# Nanobody replacements against a DUF1918 domain-containing protein

The target, a DUF1918 domain-containing protein: MRATVGDQLVQHGRVVGQHDKVGEIVEILGQEGHPPYRVRFEDGHEGLCSPGPDTEIRHKDTAR

The starting nanobody (VHH): QVQLQESGGGLVAAGGSLRLSCAASGNTSRINFMGWYRQAPGKERELVASISSGGYTEYADSVKGRFTISRDNAKNTVYLAMASLKPEDTAVYYCAAANPGSFDFDPRNPDDWDYWGQGTQVTVSS

Backbone model:
């Protein structure tokens, strides 16, 4: 999986009523665009993400 | 489930070295982060080092240049090489692991880790 700064990571909810979680990639910590990524969430905090099967990348230019 | 088993702790003189090992068993194919924490008497548990499945590492400032974390993914085992040990390194050292799909993971927050070992004592004599 490859991403760039500014892309969004979306973790889909697994159960009815569980909302998707969204974060913006602010730093690439792996080599060559690979995880882990530093991600900024809507409340402004940052965390690390290595995307699992429930996580998709929305590239900034294709997120229309 | 994942079970973690540490080994390699003990008593060592200041300036000495130890190598800790932690073997994971169970549903280990999904483990993304592994790491080491320590807790000295009267202190809070703190991150020592973490490593992702792809080899990205973080270290506590107090151990940089002295400790090296490494990982053998084929054996599901993480190692901590500790050199130039000081009496302040005396603590119980805990192995920890986290699944992939941790969307908001902070290796410095103990609550973000999914699995913990029982701990191994490291004692550094002056």
């Amino acid at each position: 999986m490859r991403a760039t700064v500014g892309d969004q990571l979306v973790q889909h909810g697994r159960v009815v009523g569980q909302h998707d979680k969204v974060g913006e990639i602010v730093e690439i910590l792996g080599q060559e665009g690979h995880p882990p990524y530093r991600v900024r969430f809507e409340d402004g905090h940052e965390g690390l993400c290595s995307p699992g099967p429930d996580t998709e990348i929305r590239h900034k230019d294709t997120a229309r | 489930q994942v079970q973690l088993q540490e080994s390699g702790g003990g008593l060592v003189a200041a300036g000495g070295s130890l190598r800790l090992s932690c073997a994971a068993s169970g549903n280990t194919s999904r483990i993304n982060f592994m790491g080491w924490y320590r807790q000295a008497p009267g202190k809070e548990r703190e991150l020592v080092a973490s490593i992702s499945s792809g080899g990205y590492t973080e270290y506590a400032d107090s151990v940089k240049g002295r400790f090296t974390i490494s990982r053998d993914n084929a054996k599901n085992t993480v190692y901590l090489a500790m050199a130039s040990l000081k009496p302040e390194d005396t603590a119980v050292y805990y192995c920890a692991a986290a699944n992939p799909g941790s969307f908001d993971f902070d290796p410095r927050n103990p609550d973000d880790w999914d699995y913990w070992g029982q701990g191994t004592q490291v004692t550094v004599s002056s």

The site is mostly strand, mixing hydrophobic target residues (L9, V10, V22, F41, L48, C49) with polar ones (Q11, K21, R38, H45). Target loops add L29, P36, S50 and T55. Both chains are numbered sequentially, without an antibody scheme.

Nothing here has been assayed: structures and binding effects alike are model predictions. Each variant is built on the best design so far, the parent. The starting design has no reliable placement on the target.

## F105Y

The F105Y variant will presumably bind on par with the parent. Neither ring at this CDR3 position gives a trustworthy pose, so the added hydroxyl has no contacts to interpret. The parent stays.

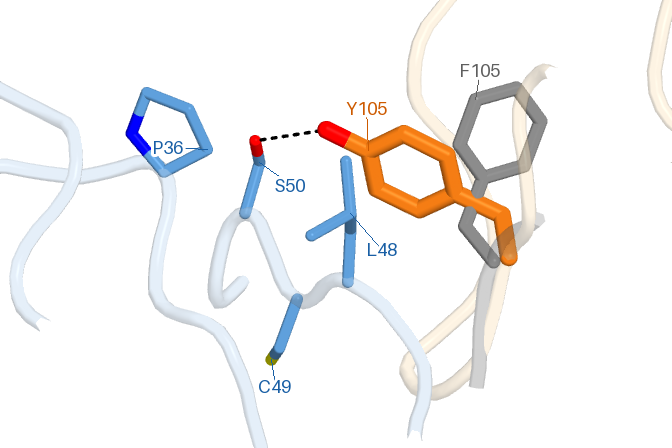
F105Y, with the old side chain gray, the new one orange, and target P36, L48, C49 and S50 blue. These views use one predicted model apiece and draw its polar contacts as dashes; some don't hold up in repeat predictions, and the text doesn't count them.

## D104F/F105Y

Predicted binding after D104F/F105Y is worse than the parent's, and the pair is dropped. Since F105Y alone is neutral, exchanging the CDR3 carboxylate for a phenyl ring is the likely cost, though the pose remains too uncertain to show why.

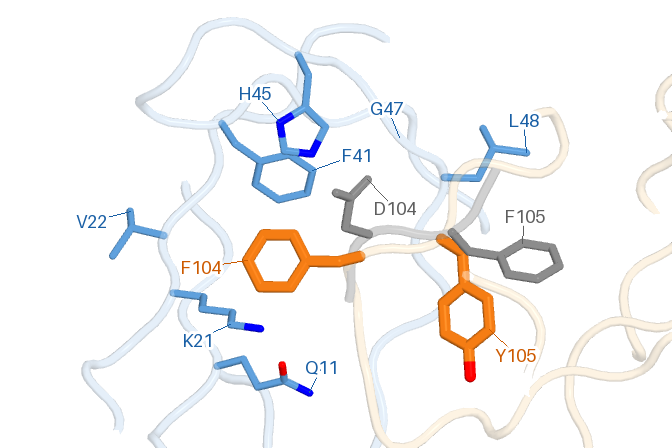
D104F/F105Y with target K21, F41, H45 and L48.

## P100H

Following P100H, the nanobody is expected to bind far more tightly, and this becomes the parent. A defined pose appears, with binder F103 among target L9, V10, V22, F41 and C49. H100 itself only grazes target S50, so I suspect that removing proline's backbone constraint lets CDR3 fit the site.

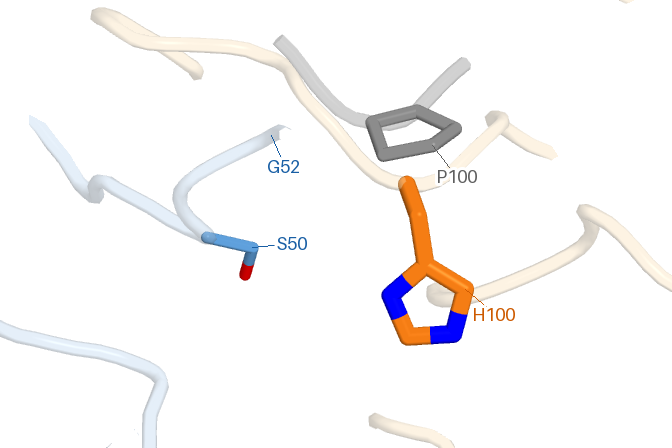
P100H with target S50 and G52.

## Y56W/S102P/F103I

In the model, Y56W/S102P/F103I performs worse than the parent and is set aside. In CDR2, W56 keeps tyrosine's packing against target L29 and P36 and adds L48. In CDR3, P102, lacking an amide hydrogen, loses serine's backbone hydrogen bond to target S50, while I103 gives up target L9 and V10. Gains elsewhere, including a salt bridge from binder D104 to target K21, apparently do not compensate.

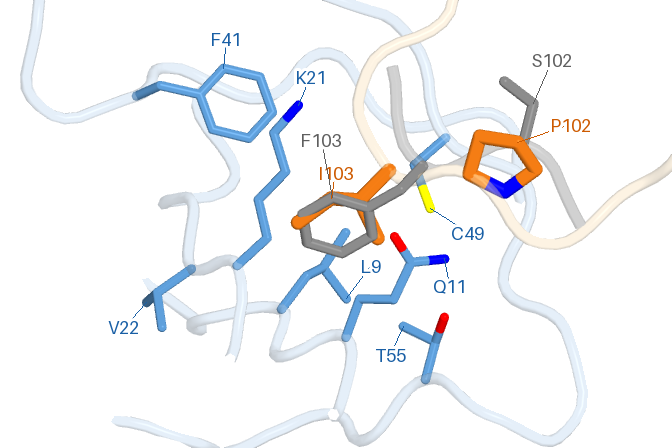
F103I and S102P with target L9, Q11, F41 and C49.

## F103I

F103I alone will presumably weaken binding, so the parent stands. Isoleucine still meets target Q11, K21, F41, C49 and T55, but no longer L9, V10 or V22. The smaller side chain probably fills this hydrophobic patch less well, even though binder D104 again pairs with target K21.

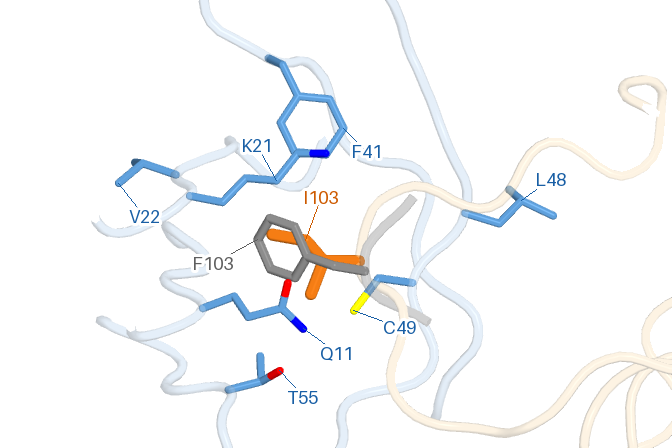
F103I with target Q11, K21, F41 and C49.

## N32A/S102P/F103I

Computed binding after N32A/S102P/F103I is better than the parent's, and all three are carried forward. A32 in CDR1 and P102 both give up hydrogen bonds to target S50, but binder F33 and H100 now pack against it. I103 reaches target L9 and V22, and its backbone bonds to target Q11, as that of binder G101 does to target T55. The loops seem to settle differently around that serine.

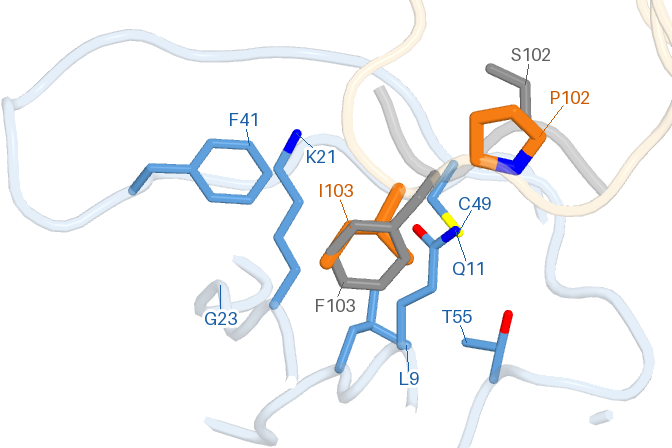
F103I and S102P with target L9, Q11, K21 and T55.

## Y56W

With Y56W, the nanobody is predicted to bind about as tightly as the parent, which is retained. The indole keeps target L29 and P36 and trades tyrosine's hydrogen bond to target R38 for packing on L48, apparently an even exchange. This variant differs from the weaker Y56W/S102P/F103I only by N32A, which suggests that alanine helps in this background.

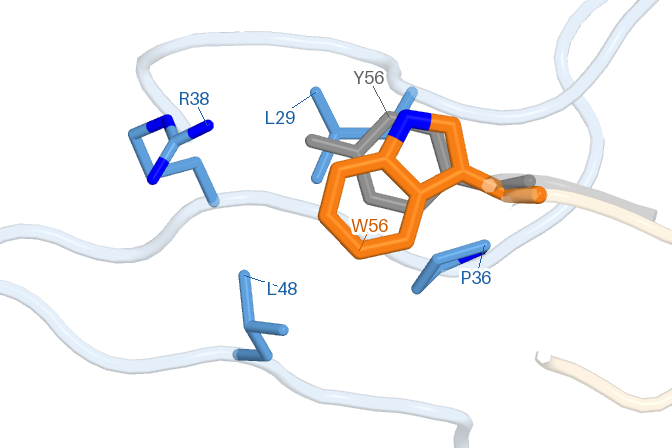
Y56W with target L29, P36, R38 and L48.

## F105I

Against the target, F105I is modelled to perform far worse than the parent and is discarded. The backbone hydrogen bond to target L48 survives, but the packing against that leucine is lost. A short, β-branched side chain probably cannot cover it as the phenyl ring does.

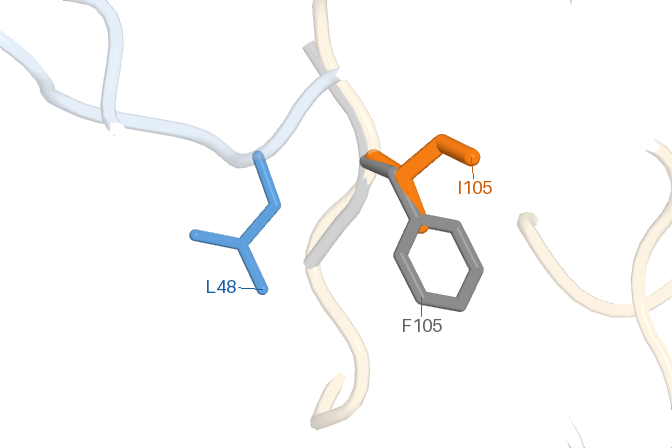
F105I with target L48.

## T28I/Y56W

The T28I/Y56W variant will presumably bind much like the parent, and neither replacement is kept. CDR1 position 28 makes no lasting target contact as threonine or isoleucine, and W56 repeats its exchange of target R38 for L48.

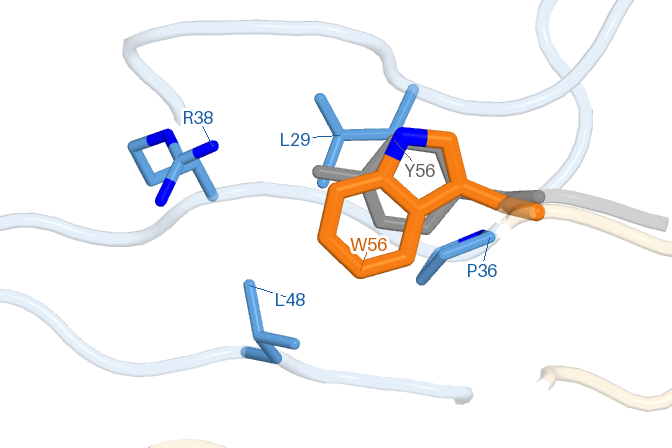
Y56W beside target L29, P36, R38 and L48.

## F33H/D104G/P107G

Predicted binding after F33H/D104G/P107G is far worse, with no dependable pose, so the parent stays. There, F33 in CDR1 lies against target P36, L48 and S50, and P107 in CDR3 against L48. Binder D104 forms a salt bridge with target K21 and a hydrogen bond with H45. Lost packing, lost charge and a floppier loop could each contribute.

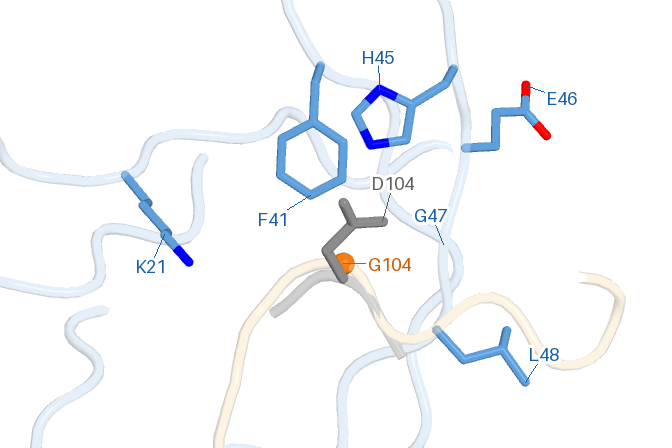
D104G with target K21, F41 and H45.

## S52T/I103Y

Following S52T/I103Y, the nanobody is expected to bind far less tightly, and the pair is rejected. The parent rests S52 of CDR2 on target P36 and I103 in the hydrophobic patch, whereas the variant cannot be placed reliably. Threonine's extra methyl or tyrosine's length and hydroxyl may fit poorly; I cannot separate them.

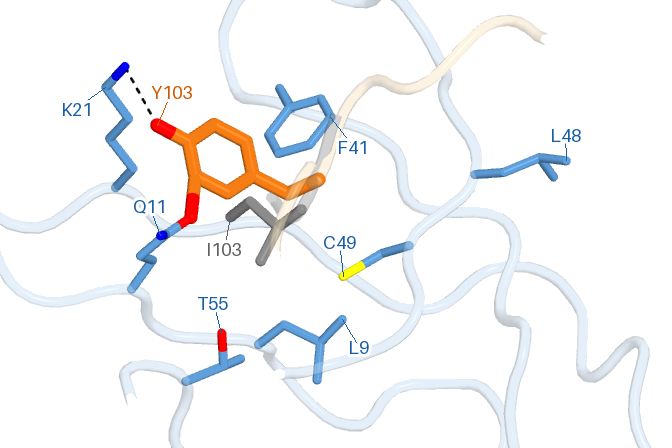
I103Y with target L9, Q11, F41 and C49.

## Y56W/G101L/F105K

The Y56W/G101L/F105K variant performs far worse in the model, loses its defined pose and is dropped. Y56W alone is tolerated, so suspicion falls on CDR3. Leucine may disturb the backbone bonds from binder G101 to target S50 and T55, and a charged lysine seems a poor substitute for the ring on target L48.

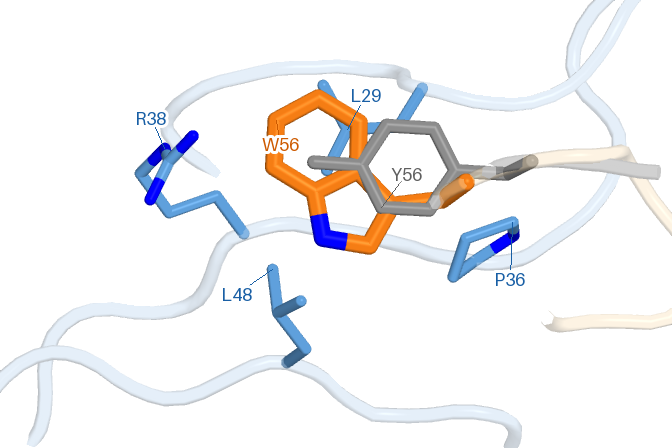
Y56W near target L29, P36, R38 and L48.

## S52N/G101L

S52N/G101L will presumably bind far more weakly than the parent, which stands. Without a credible pose, neither S52's contact with target P36 nor G101's backbone bonds have a counterpart to inspect. Glycine may allow a close approach that leucine prevents, but the larger asparagine could also be responsible.

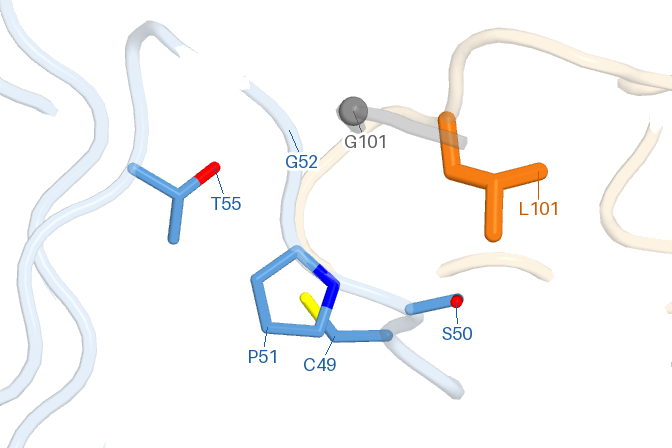
G101L, laid onto the parent's pose, with target C49, S50, P51 and T55.

## N99R/D106N

Computed binding after N99R/D106N is better, and this becomes the parent. Neither CDR3 position touches the target consistently, before or after, and binder H100 even loses its packing on target S50, so the contacts do not explain the gain. The more positive charge or altered loop preferences might.

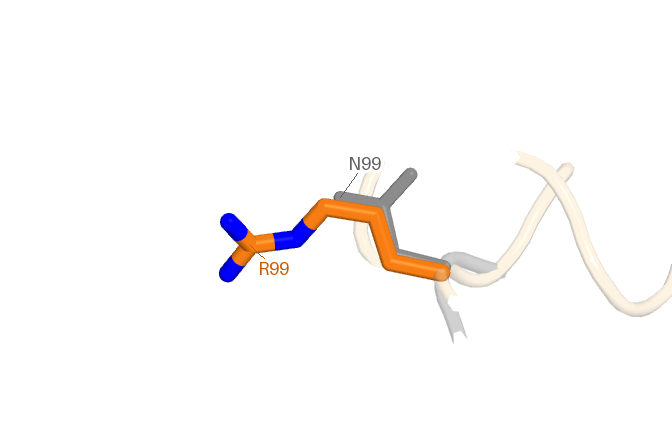
N99R, with no target residue near enough to draw.

## A32L/I103R

With A32L/I103R, the nanobody is predicted to bind far less tightly, and the variant is abandoned. Its placement is uncertain. In the parent, A32 just brushes target S50, while I103 sits among target L9, V10, V22, F41 and C49. Burying arginine there would probably be costly, and L32 may add crowding.

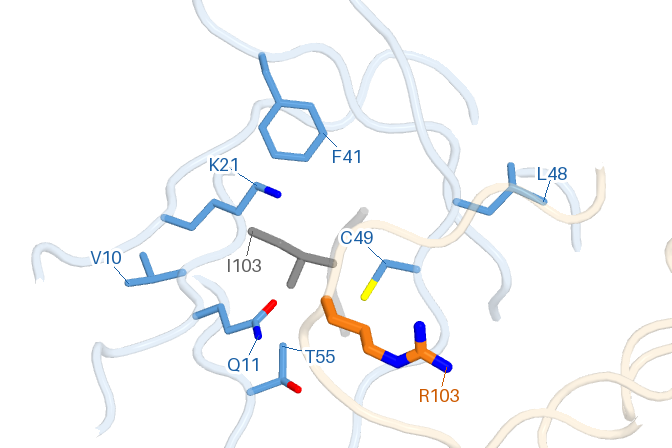
I103R, laid onto the parent's pose, with target V10, Q11, K21 and F41.

## G101H/P102F/I103F

In the model, G101H/P102F/I103F fares far worse than the parent and is not kept. H101 holds the backbone bond to target S50 but loses the one to T55. F102 packs on target Q11, which proline only skims, while F103 retains just target Q11, K21 and F41. Binder D104 also loses its salt bridge. Three consecutive rings may be too bulky to seat the loop.

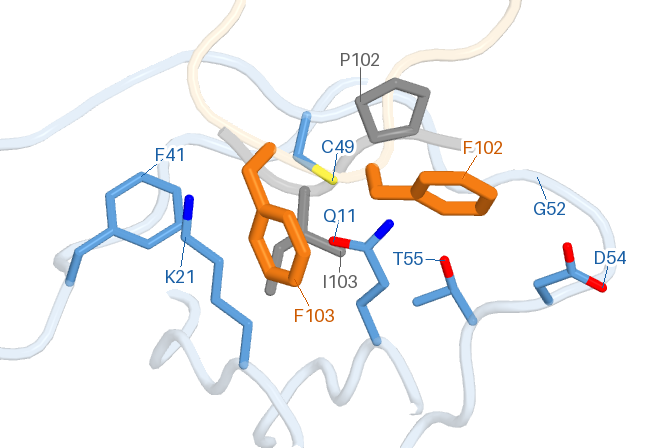
I103F and P102F with target Q11, K21, F41 and C49.

## S52I

The S52I variant will presumably bind far more weakly, so serine stays. Isoleucine still contacts target P36, but binder F33 and Y56 both lose that proline, and F33 also leaves target L48. The larger side chain appears to displace its aromatic neighbours, a cost that new bonds, including a salt bridge from binder E58 to target R38, do not offset.

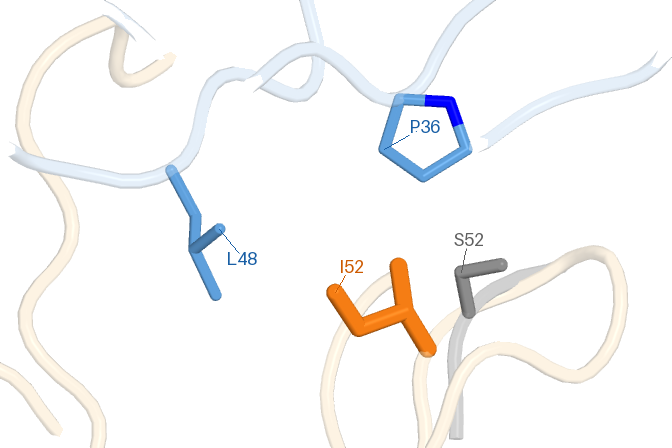
S52I with target P36 and L48.

## The final design: N32A/N99R/P100H/S102P/F103I/D106N

The best design is the N99R/D106N variant, with a confidently modelled interface and far better predicted binding than the start.

Its sequence: QVQLQESGGGLVAAGGSLRLSCAASGNTSRIAFMGWYRQAPGKERELVASISSGGYTEYADSVKGRFTISRDNAKNTVYLAMASLKPEDTAVYYCAAARHGPIDFNPRNPDDWDYWGQGTQVTVSS

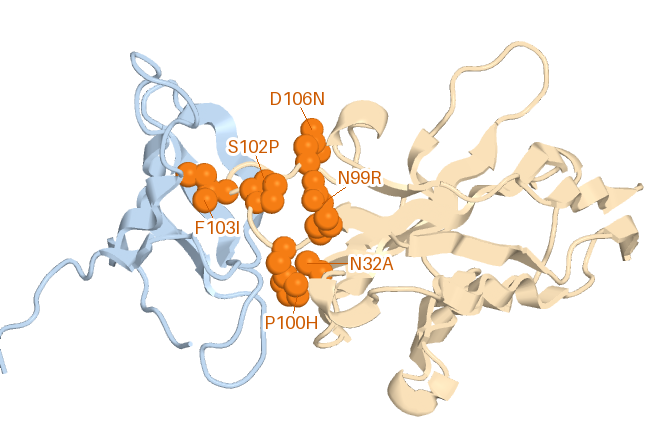
The final complex, with the target pale blue, the binder pale orange and side chains that differ from the start as orange spheres.

The predictions favor a CDR3 that hydrogen-bonds through its backbone: G101 to target S50 and T55, I103 to target Q11, and F105 to target L48. Binder position 103 suits a hydrophobic side chain for the patch around target L9, F41 and C49, with isoleucine favored only alongside A32 and P102. An aspartate at binder position 104 complements target K21 and H45, and a phenyl ring at 105 covers target L48 together with binder P107.

Around target P36, the models favor binder F33, tyrosine or tryptophan at 56, and a small serine at 52. They also prefer histidine to proline at binder position 100, alanine at 32, and the R99/N106 pair, although these touch the target little or not at all.

The clearest things to avoid are isoleucine at binder positions 52 and 105. Bulk at 101, tyrosine or arginine at 103, and loss of the acid at 104 also accompany weaker predicted binding, though each is seen only in combination with other replacements.